The target is a DUF4242 domain-containing protein from Desulfobulbaceae.

Target sequence: MAEEKIRFLPYEQAAELVAAIQEEEDIDNPDRHILTVYNHEDRAICWFDFDEVMHDAGITGMSEASRQTVTDYVLHRIPDWVQGK

Starting antibody Fv, numbered sequentially along each chain: VH: QVQLQESGPGLVKPSETLSLTCTVSGYSISSGNSWGWIRQPPGKGLEWIGSIIRSGRTYYNPSLKTRVTISVDTSKNQFSLKLSSVTAADTAVYYCARLPRHASGPNGGPPRARDIWGQGTMVTVSS VL: QSALTQPPSASGSPGQSVTISCTGTSSDIGGYNYVSWYQQHPGKAPKLMIYEVSGRPSGVPDRFSGSKSGNTASLTVSGLQAEDEADYYCSSLAGGNIYVFGGGTKLTVL

All structures and outcomes here are model predictions, untested by experiment.

The first design changes heavy-chain Tyr27 to Trp in CDR-H1 and Pro106 to Phe in CDR-H3. Tyr27 lies against the target's Glu25 and Ile27, hydrogen-bonding to the Glu25 backbone, while Pro106 meets its Phe48. In this variant, the predicted hold on the target is far weaker. No reliable pose emerges; either larger ring might crowd the interface.

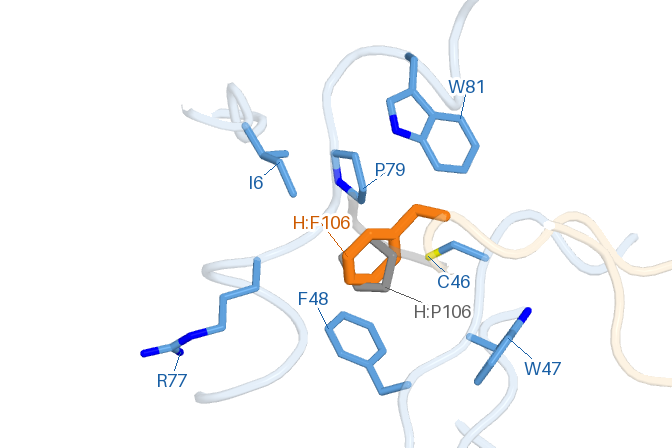
Heavy-chain Pro106 to Phe near target Phe48 and Trp81, with the old side chain gray, the new orange and target residues blue. Dashes in these pictures mark polar contacts in a single prediction; only those that persist from model to model count as bonds in the text.

Next come heavy-chain Ser31 to Pro and Arg54 to Ser, with light-chain Tyr32 to Ser and Tyr34 to Asp. Ser31 touches the target's Glu24 and Glu25, Arg54 forms a salt bridge with its Asp42, and both tyrosines meet its Arg43. These mutations weaken predicted affinity. The pose is uncertain, perhaps because several anchors change at once.

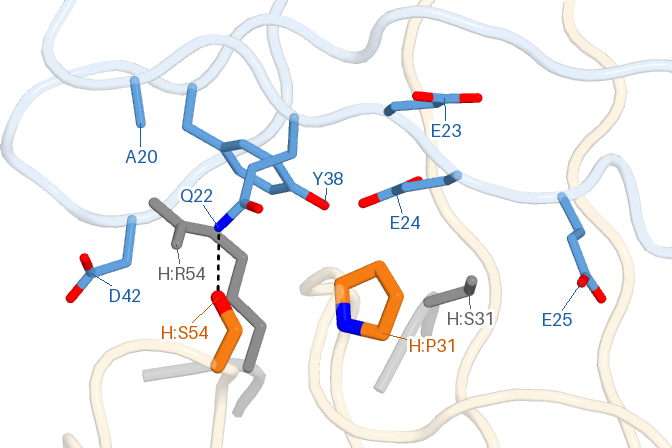
Heavy-chain Ser31 to Pro and Arg54 to Ser near target Glu25, Tyr38 and Asp42.

Heavy-chain Arg112 to Lys alters a CDR-H3 residue that touches the target's Ile27 and Trp47 and pairs with its Asp26. Predicted binding improves, and this becomes the working design. Lysine forms salt bridges with both Asp26 and Asp28, suggesting that its compact charged tip suits this acidic loop.

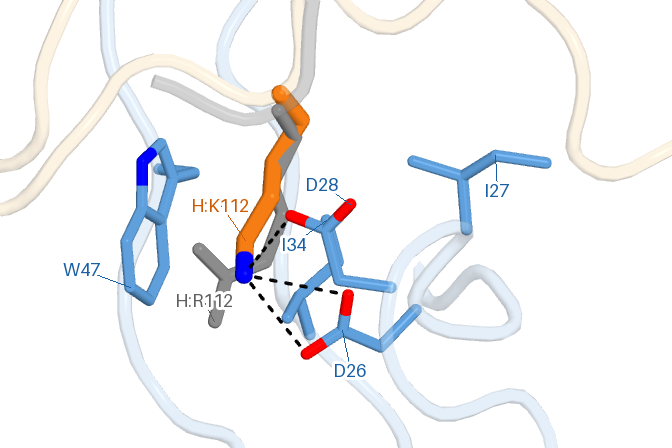
Heavy-chain Arg112 to Lys near target Asp26, Asp28 and Trp47.

Heavy-chain Ala103 to Pro replaces a small CDR-H3 residue resting on the target's Ile45. The modelled hold is far weaker, with no dependable pose. Proline is bulkier and restricts the backbone, which may prevent a close approach to this target strand.

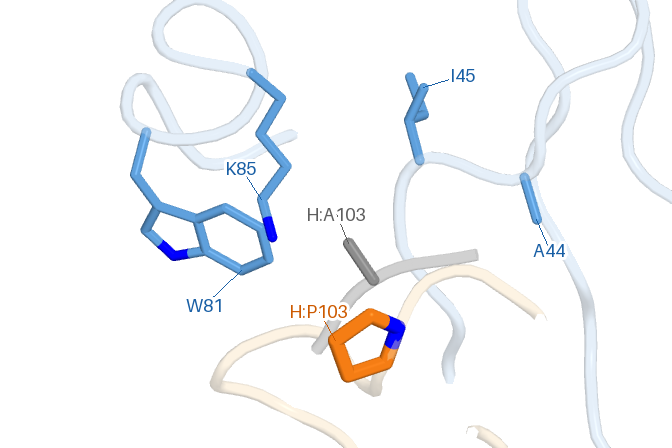
Heavy-chain Ala103 to Pro near target Ala44 and Ile45.

The next design combines heavy-chain Ser55 to Phe, Arg98 to Asn, Ser104 to Lys and Gly109 to Arg. The first three respectively graze the target's Asp42, touch Ile27 and touch Trp81; Gly109 has no lasting contact. Affinity is predicted to fall. Arg109 gains a salt bridge to target Glu52, while heavy-chain Ser30 loses a backbone hydrogen bond to target Gln22. The contacts reveal no clear cause.

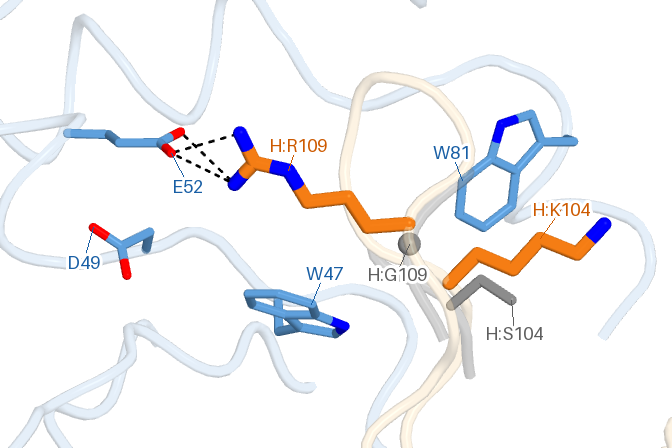
Heavy-chain Ser104 to Lys and Gly109 to Arg near target Glu52 and Trp81.

Heavy-chain Arg101 to Asn, Gly105 to Pro and Arg114 to Lys all fall in CDR-H3. The arginines hydrogen-bond to the target backbone at Asp42 and Ile27 respectively, and Gly105 brushes its Trp47 and Trp81. Computed binding improves, so all three join the working design. Both arginine bonds disappear, but Pro105 settles against Trp47 and heavy-chain Pro106 gains a backbone hydrogen bond to Trp81. A better-seated loop may be responsible.

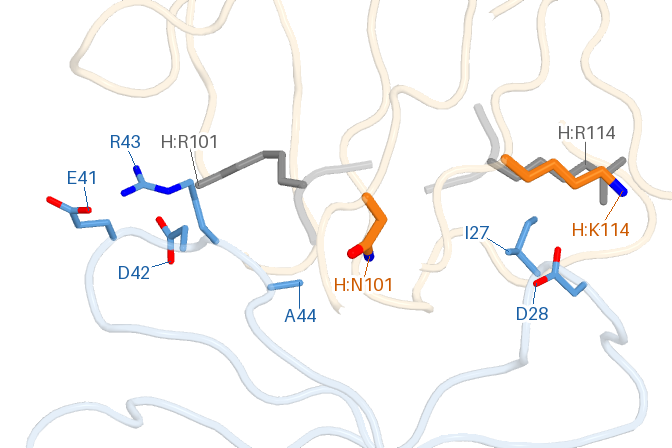
Heavy-chain Arg101 to Asn and Arg114 to Lys near target Ile27, Asp42 and Ala44.

Now come heavy-chain Tyr27 to His, Ala103 to Leu, Ser104 to Arg and Gly108 to Ala. Tyr27 covers the target's Glu25, Ile27 and Pro30, and Ala103 its Ala44 through Cys46. Ser104 bonds backbone-to-backbone with target Trp47, and Gly108 skims Trp81. The predicted hold is much weaker, and no pose is trustworthy. Crowding at 103 is plausible, but not isolated here.

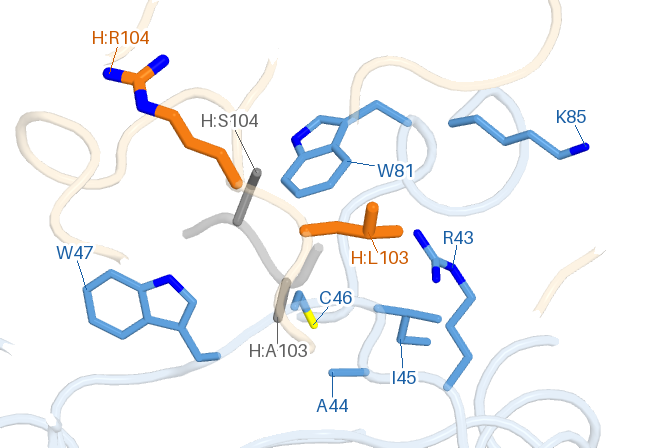
Heavy-chain Ala103 to Leu and Ser104 to Arg near target Ile45, Trp47 and Trp81.

Heavy-chain Ala103 to Tyr changes that position alone, where alanine also makes a backbone hydrogen bond to target Trp47. This sharply weakens predicted affinity. Tyrosine only brushes the target's Trp47 and Lys85, and heavy-chain Ser104 and Pro106 lose their backbone bonds to the target. There seems to be room only for a small residue.

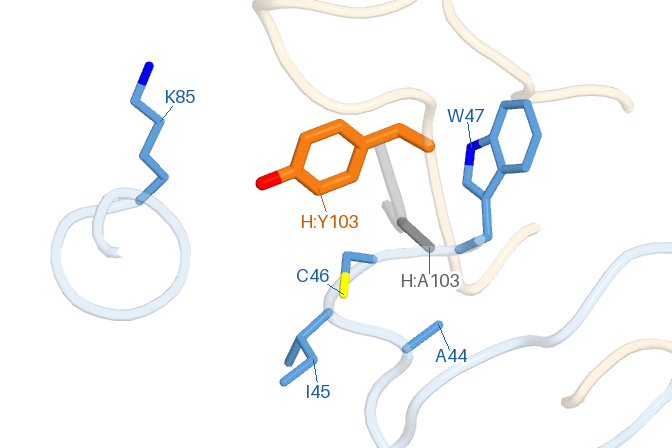
Heavy-chain Ala103 to Tyr near target Ile45, Trp47 and Lys85.

Light-chain Tyr34 to Phe removes the hydroxyl from a CDR-L1 ring touching the target's Lys85. Modelled binding is essentially unaffected, and tyrosine stays. Phenylalanine keeps the contact, so the hydroxyl appears dispensable.

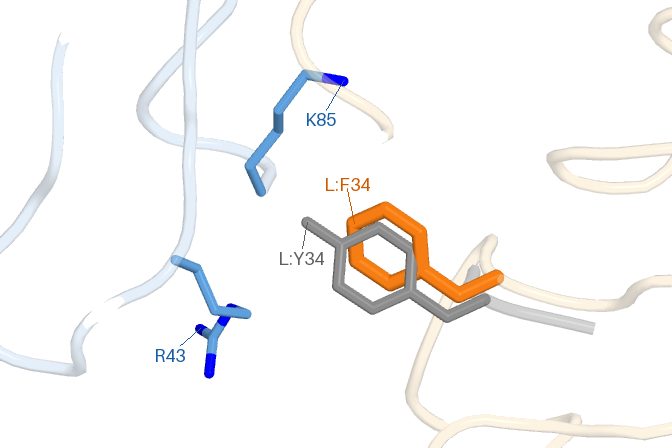
Light-chain Tyr34 to Phe near target Arg43 and Lys85.

The following design makes heavy-chain Ser31 to Asn, Gly56 to Arg, Ser104 to Arg and Pro105 to His. Ser31 bonds to the target's Glu25 backbone, Gly56 has no steady partner, and Ser104 and Pro105 engage target Trp47. The predicted hold is stronger, making this the working design. Asn31 adds a hydrogen bond to Glu25, the Trp47 contacts at 104 and 105 persist, and Arg56 and heavy-chain Arg54 gain salt bridges to target Asp42. Charge pairing may help, though no mutation can be credited alone.

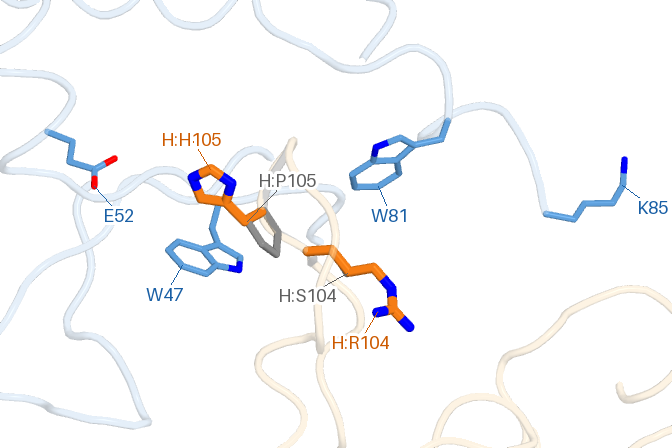
Heavy-chain Ser104 to Arg and Pro105 to His near target Trp47 and Trp81.

Heavy-chain Ser30 to Gly trims a CDR-H1 residue that grazes the target's Gln22. Predicted affinity stays about the same, so serine remains. Glycine makes a backbone hydrogen bond to Gln22, apparently of little net value.

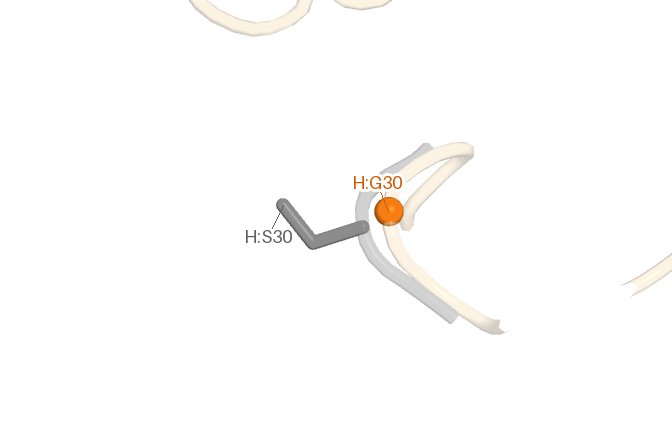
Heavy-chain Ser30 to Gly, with no target residue near enough to draw.

Heavy-chain Arg104 to Leu replaces a residue that touches the target's Trp81 and shares a backbone bond with its Trp47. Computed binding hardly changes, and arginine is kept. Leucine preserves both interactions, suggesting that charge is unnecessary here.

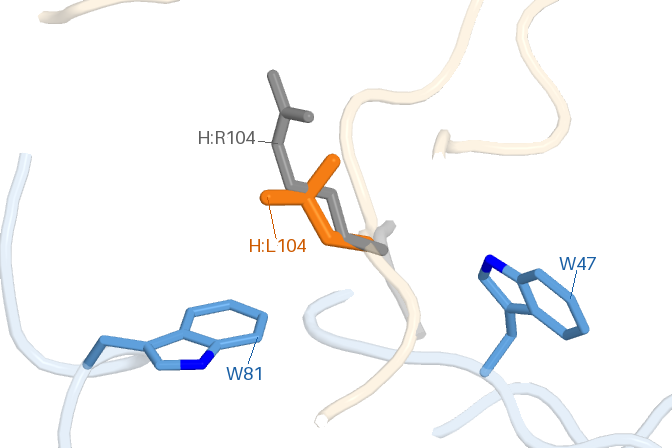
Heavy-chain Arg104 to Leu near target Trp47 and Trp81.

Next are heavy-chain Asn31 to Ser, Arg54 to Thr and Lys112 to Ile. Asn31 hydrogen-bonds to target Glu25, Arg54 pairs with target Asp42, and Lys112 with target Asp26 and Asp28. The modelled hold is weaker. Ser31 keeps its bond to the Glu25 backbone, but Thr54 merely brushes target Gln22 and Ile112 retains only target Trp47. The lost salt bridges are a likely cost, although heavy-chain Lys114 picks up Asp28.

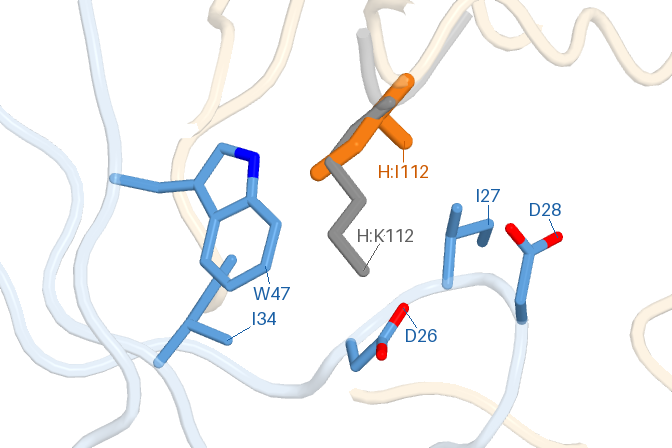
Heavy-chain Lys112 to Ile near target Asp26, Asp28 and Trp47.

Heavy-chain Asn31 to Ser returns, now with Arg57 to His in CDR-H2. Asn31 engages the target's Glu24 and Glu25; Arg57 pairs with its Asp42 and bonds to its His40 backbone. This improves predicted affinity and becomes the working design. Ser31 makes fewer contacts, while His57 hydrogen-bonds to Asp42 and heavy-chain Tyr59 closes against it. Histidine may fit better in a loop already rich in arginine.

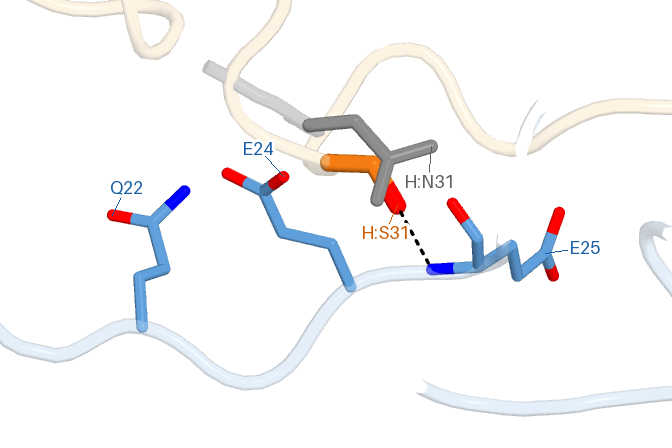
Heavy-chain Asn31 to Ser near target Glu24 and Glu25.

Heavy-chain Ser31 to Asn, Ile53 to Arg and Tyr59 to Leu come with light-chain Tyr32 to Phe. Ser31 bonds to the target's Glu25 backbone, Ile53 and Tyr59 flank its Asp42, and Tyr32 skims its Arg43. Predicted binding suffers. Asn31 and Arg53 add hydrogen bonds, but Arg53 sits near the like-charged Arg43, Leu59 and Phe32 lack steady contacts, and heavy-chain His57 releases Asp42. Repulsion and a disrupted Asp42 site may both contribute.

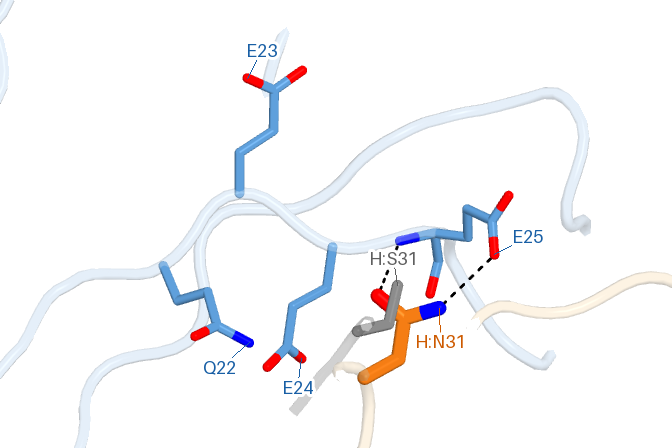
Heavy-chain Ser31 to Asn near target Gln22, Glu24 and Glu25.

Another design combines heavy-chain Tyr27 to Trp, Gly32 to Ala and Arg104 to Ser. Tyr27 bonds to the target's Glu25 backbone, Gly32 uses its own backbone to bind target Glu24 and Tyr38, and Arg104 engages target Trp47 and Trp81. The computed hold is far weaker. Ser104 keeps its contacts, whereas Trp27 and Ala32 lose those hydrogen bonds, pointing to a poorer CDR-H1 fit.

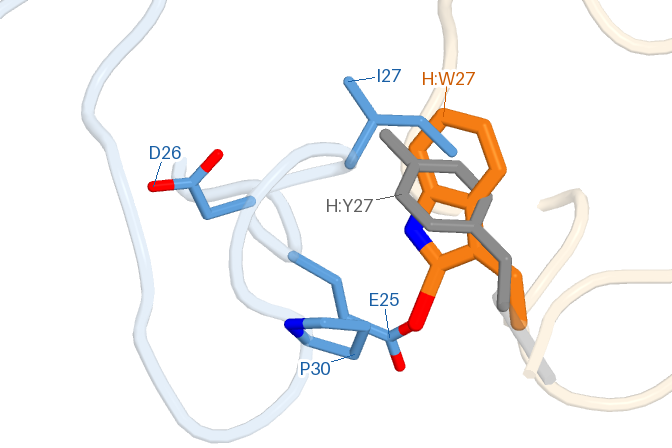
Heavy-chain Tyr27 to Trp near target Glu25, Ile27 and Pro30.

Heavy-chain Arg54 to Ala, Asn107 to Gln and Lys112 to Phe accompany light-chain Tyr32 to Ile. Arg54 and Lys112 pair with the target's aspartates, Asn107 touches its Ile6, and Tyr32 grazes its Arg43. Expected affinity drops. Gln107 keeps Ile6, Ile32 loses steady contact, and Phe112 lies against target Ile27, Ile34 and Trp47. That packing probably cannot replace the salt bridges lost at 54 and 112.

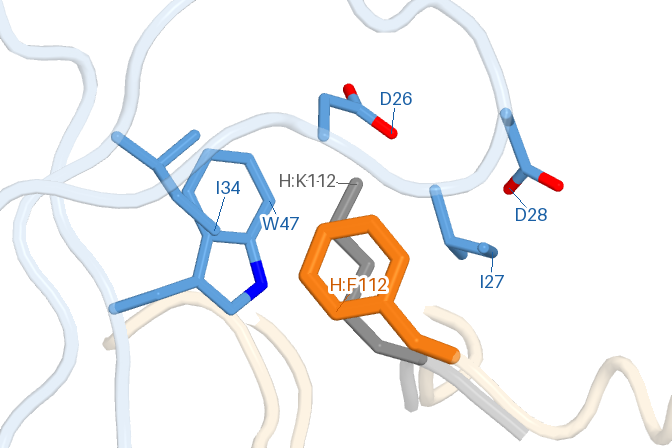
Heavy-chain Lys112 to Phe near target Asp26, Asp28, Ile34 and Trp47.

Heavy-chain Arg104 to Ile is paired with light-chain Gly95 to Ala in CDR-L3. Arg104 engages the target's Trp47 and Trp81, and Gly95 brushes its Arg43. Modelled binding suffers. Both positions keep their contacts, but heavy-chain Pro106 loses its backbone bond to Trp81. Isoleucine's branching close to the backbone might shift the loop, though Ala95 could also be responsible.

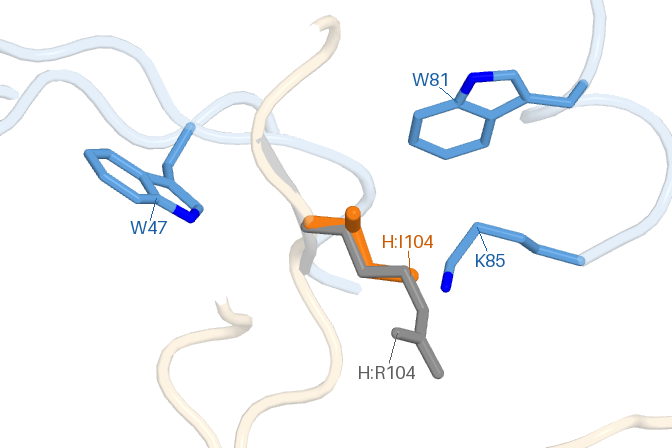
Heavy-chain Arg104 to Ile near target Trp47 and Trp81.

The best design overall carries heavy-chain Gly56 to Arg, Arg57 to His, Arg101 to Asn, Ser104 to Arg, Gly105 to His, Arg112 to Lys and Arg114 to Lys. It is predicted to bind far better than the start, with a confidently modelled interface.

Its sequence is: VH: QVQLQESGPGLVKPSETLSLTCTVSGYSISSGNSWGWIRQPPGKGLEWIGSIIRSRHTYYNPSLKTRVTISVDTSKNQFSLKLSSVTAADTAVYYCARLPNHARHPNGGPPKAKDIWGQGTMVTVSS VL: QSALTQPPSASGSPGQSVTISCTGTSSDIGGYNYVSWYQQHPGKAPKLMIYEVSGRPSGVPDRFSGSKSGNTASLTVSGLQAEDEADYYCSSLAGGNIYVFGGGTKLTVL

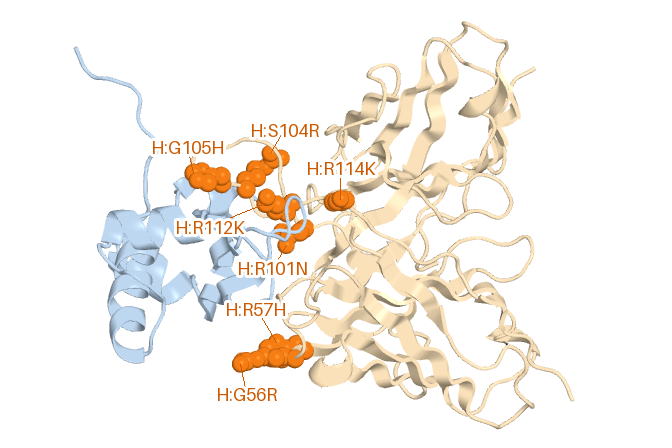
The final complex, with the target pale blue, the binder pale orange and side chains differing from the start as orange spheres.

The predictions favor an interface carried mainly by the heavy chain. The target's acidic loops suit heavy-chain Lys112 at Asp26 and Asp28, and heavy-chain Arg54, His57 and Tyr59 as charged and hydrogen-bonding partners for Asp42. Along target Ala44 to Phe48, the heavy chain needs a small residue at 103 and a backbone bond from 104 to Trp47, with arginine or leucine serving equally; its Pro106 sits by target Phe48 and Trp81. Heavy-chain Tyr27 and Gly32 appear worth preserving against target Glu24 to Ile27, while light-chain 34 accepts tyrosine or phenylalanine.

The predictions argue most clearly against proline or bulk at heavy-chain 103. Less certainly, since these came in combinations, they disfavor replacing heavy-chain Tyr27, removing the charges at heavy-chain 54 and 112, and adding positive charge beside the target's Arg43.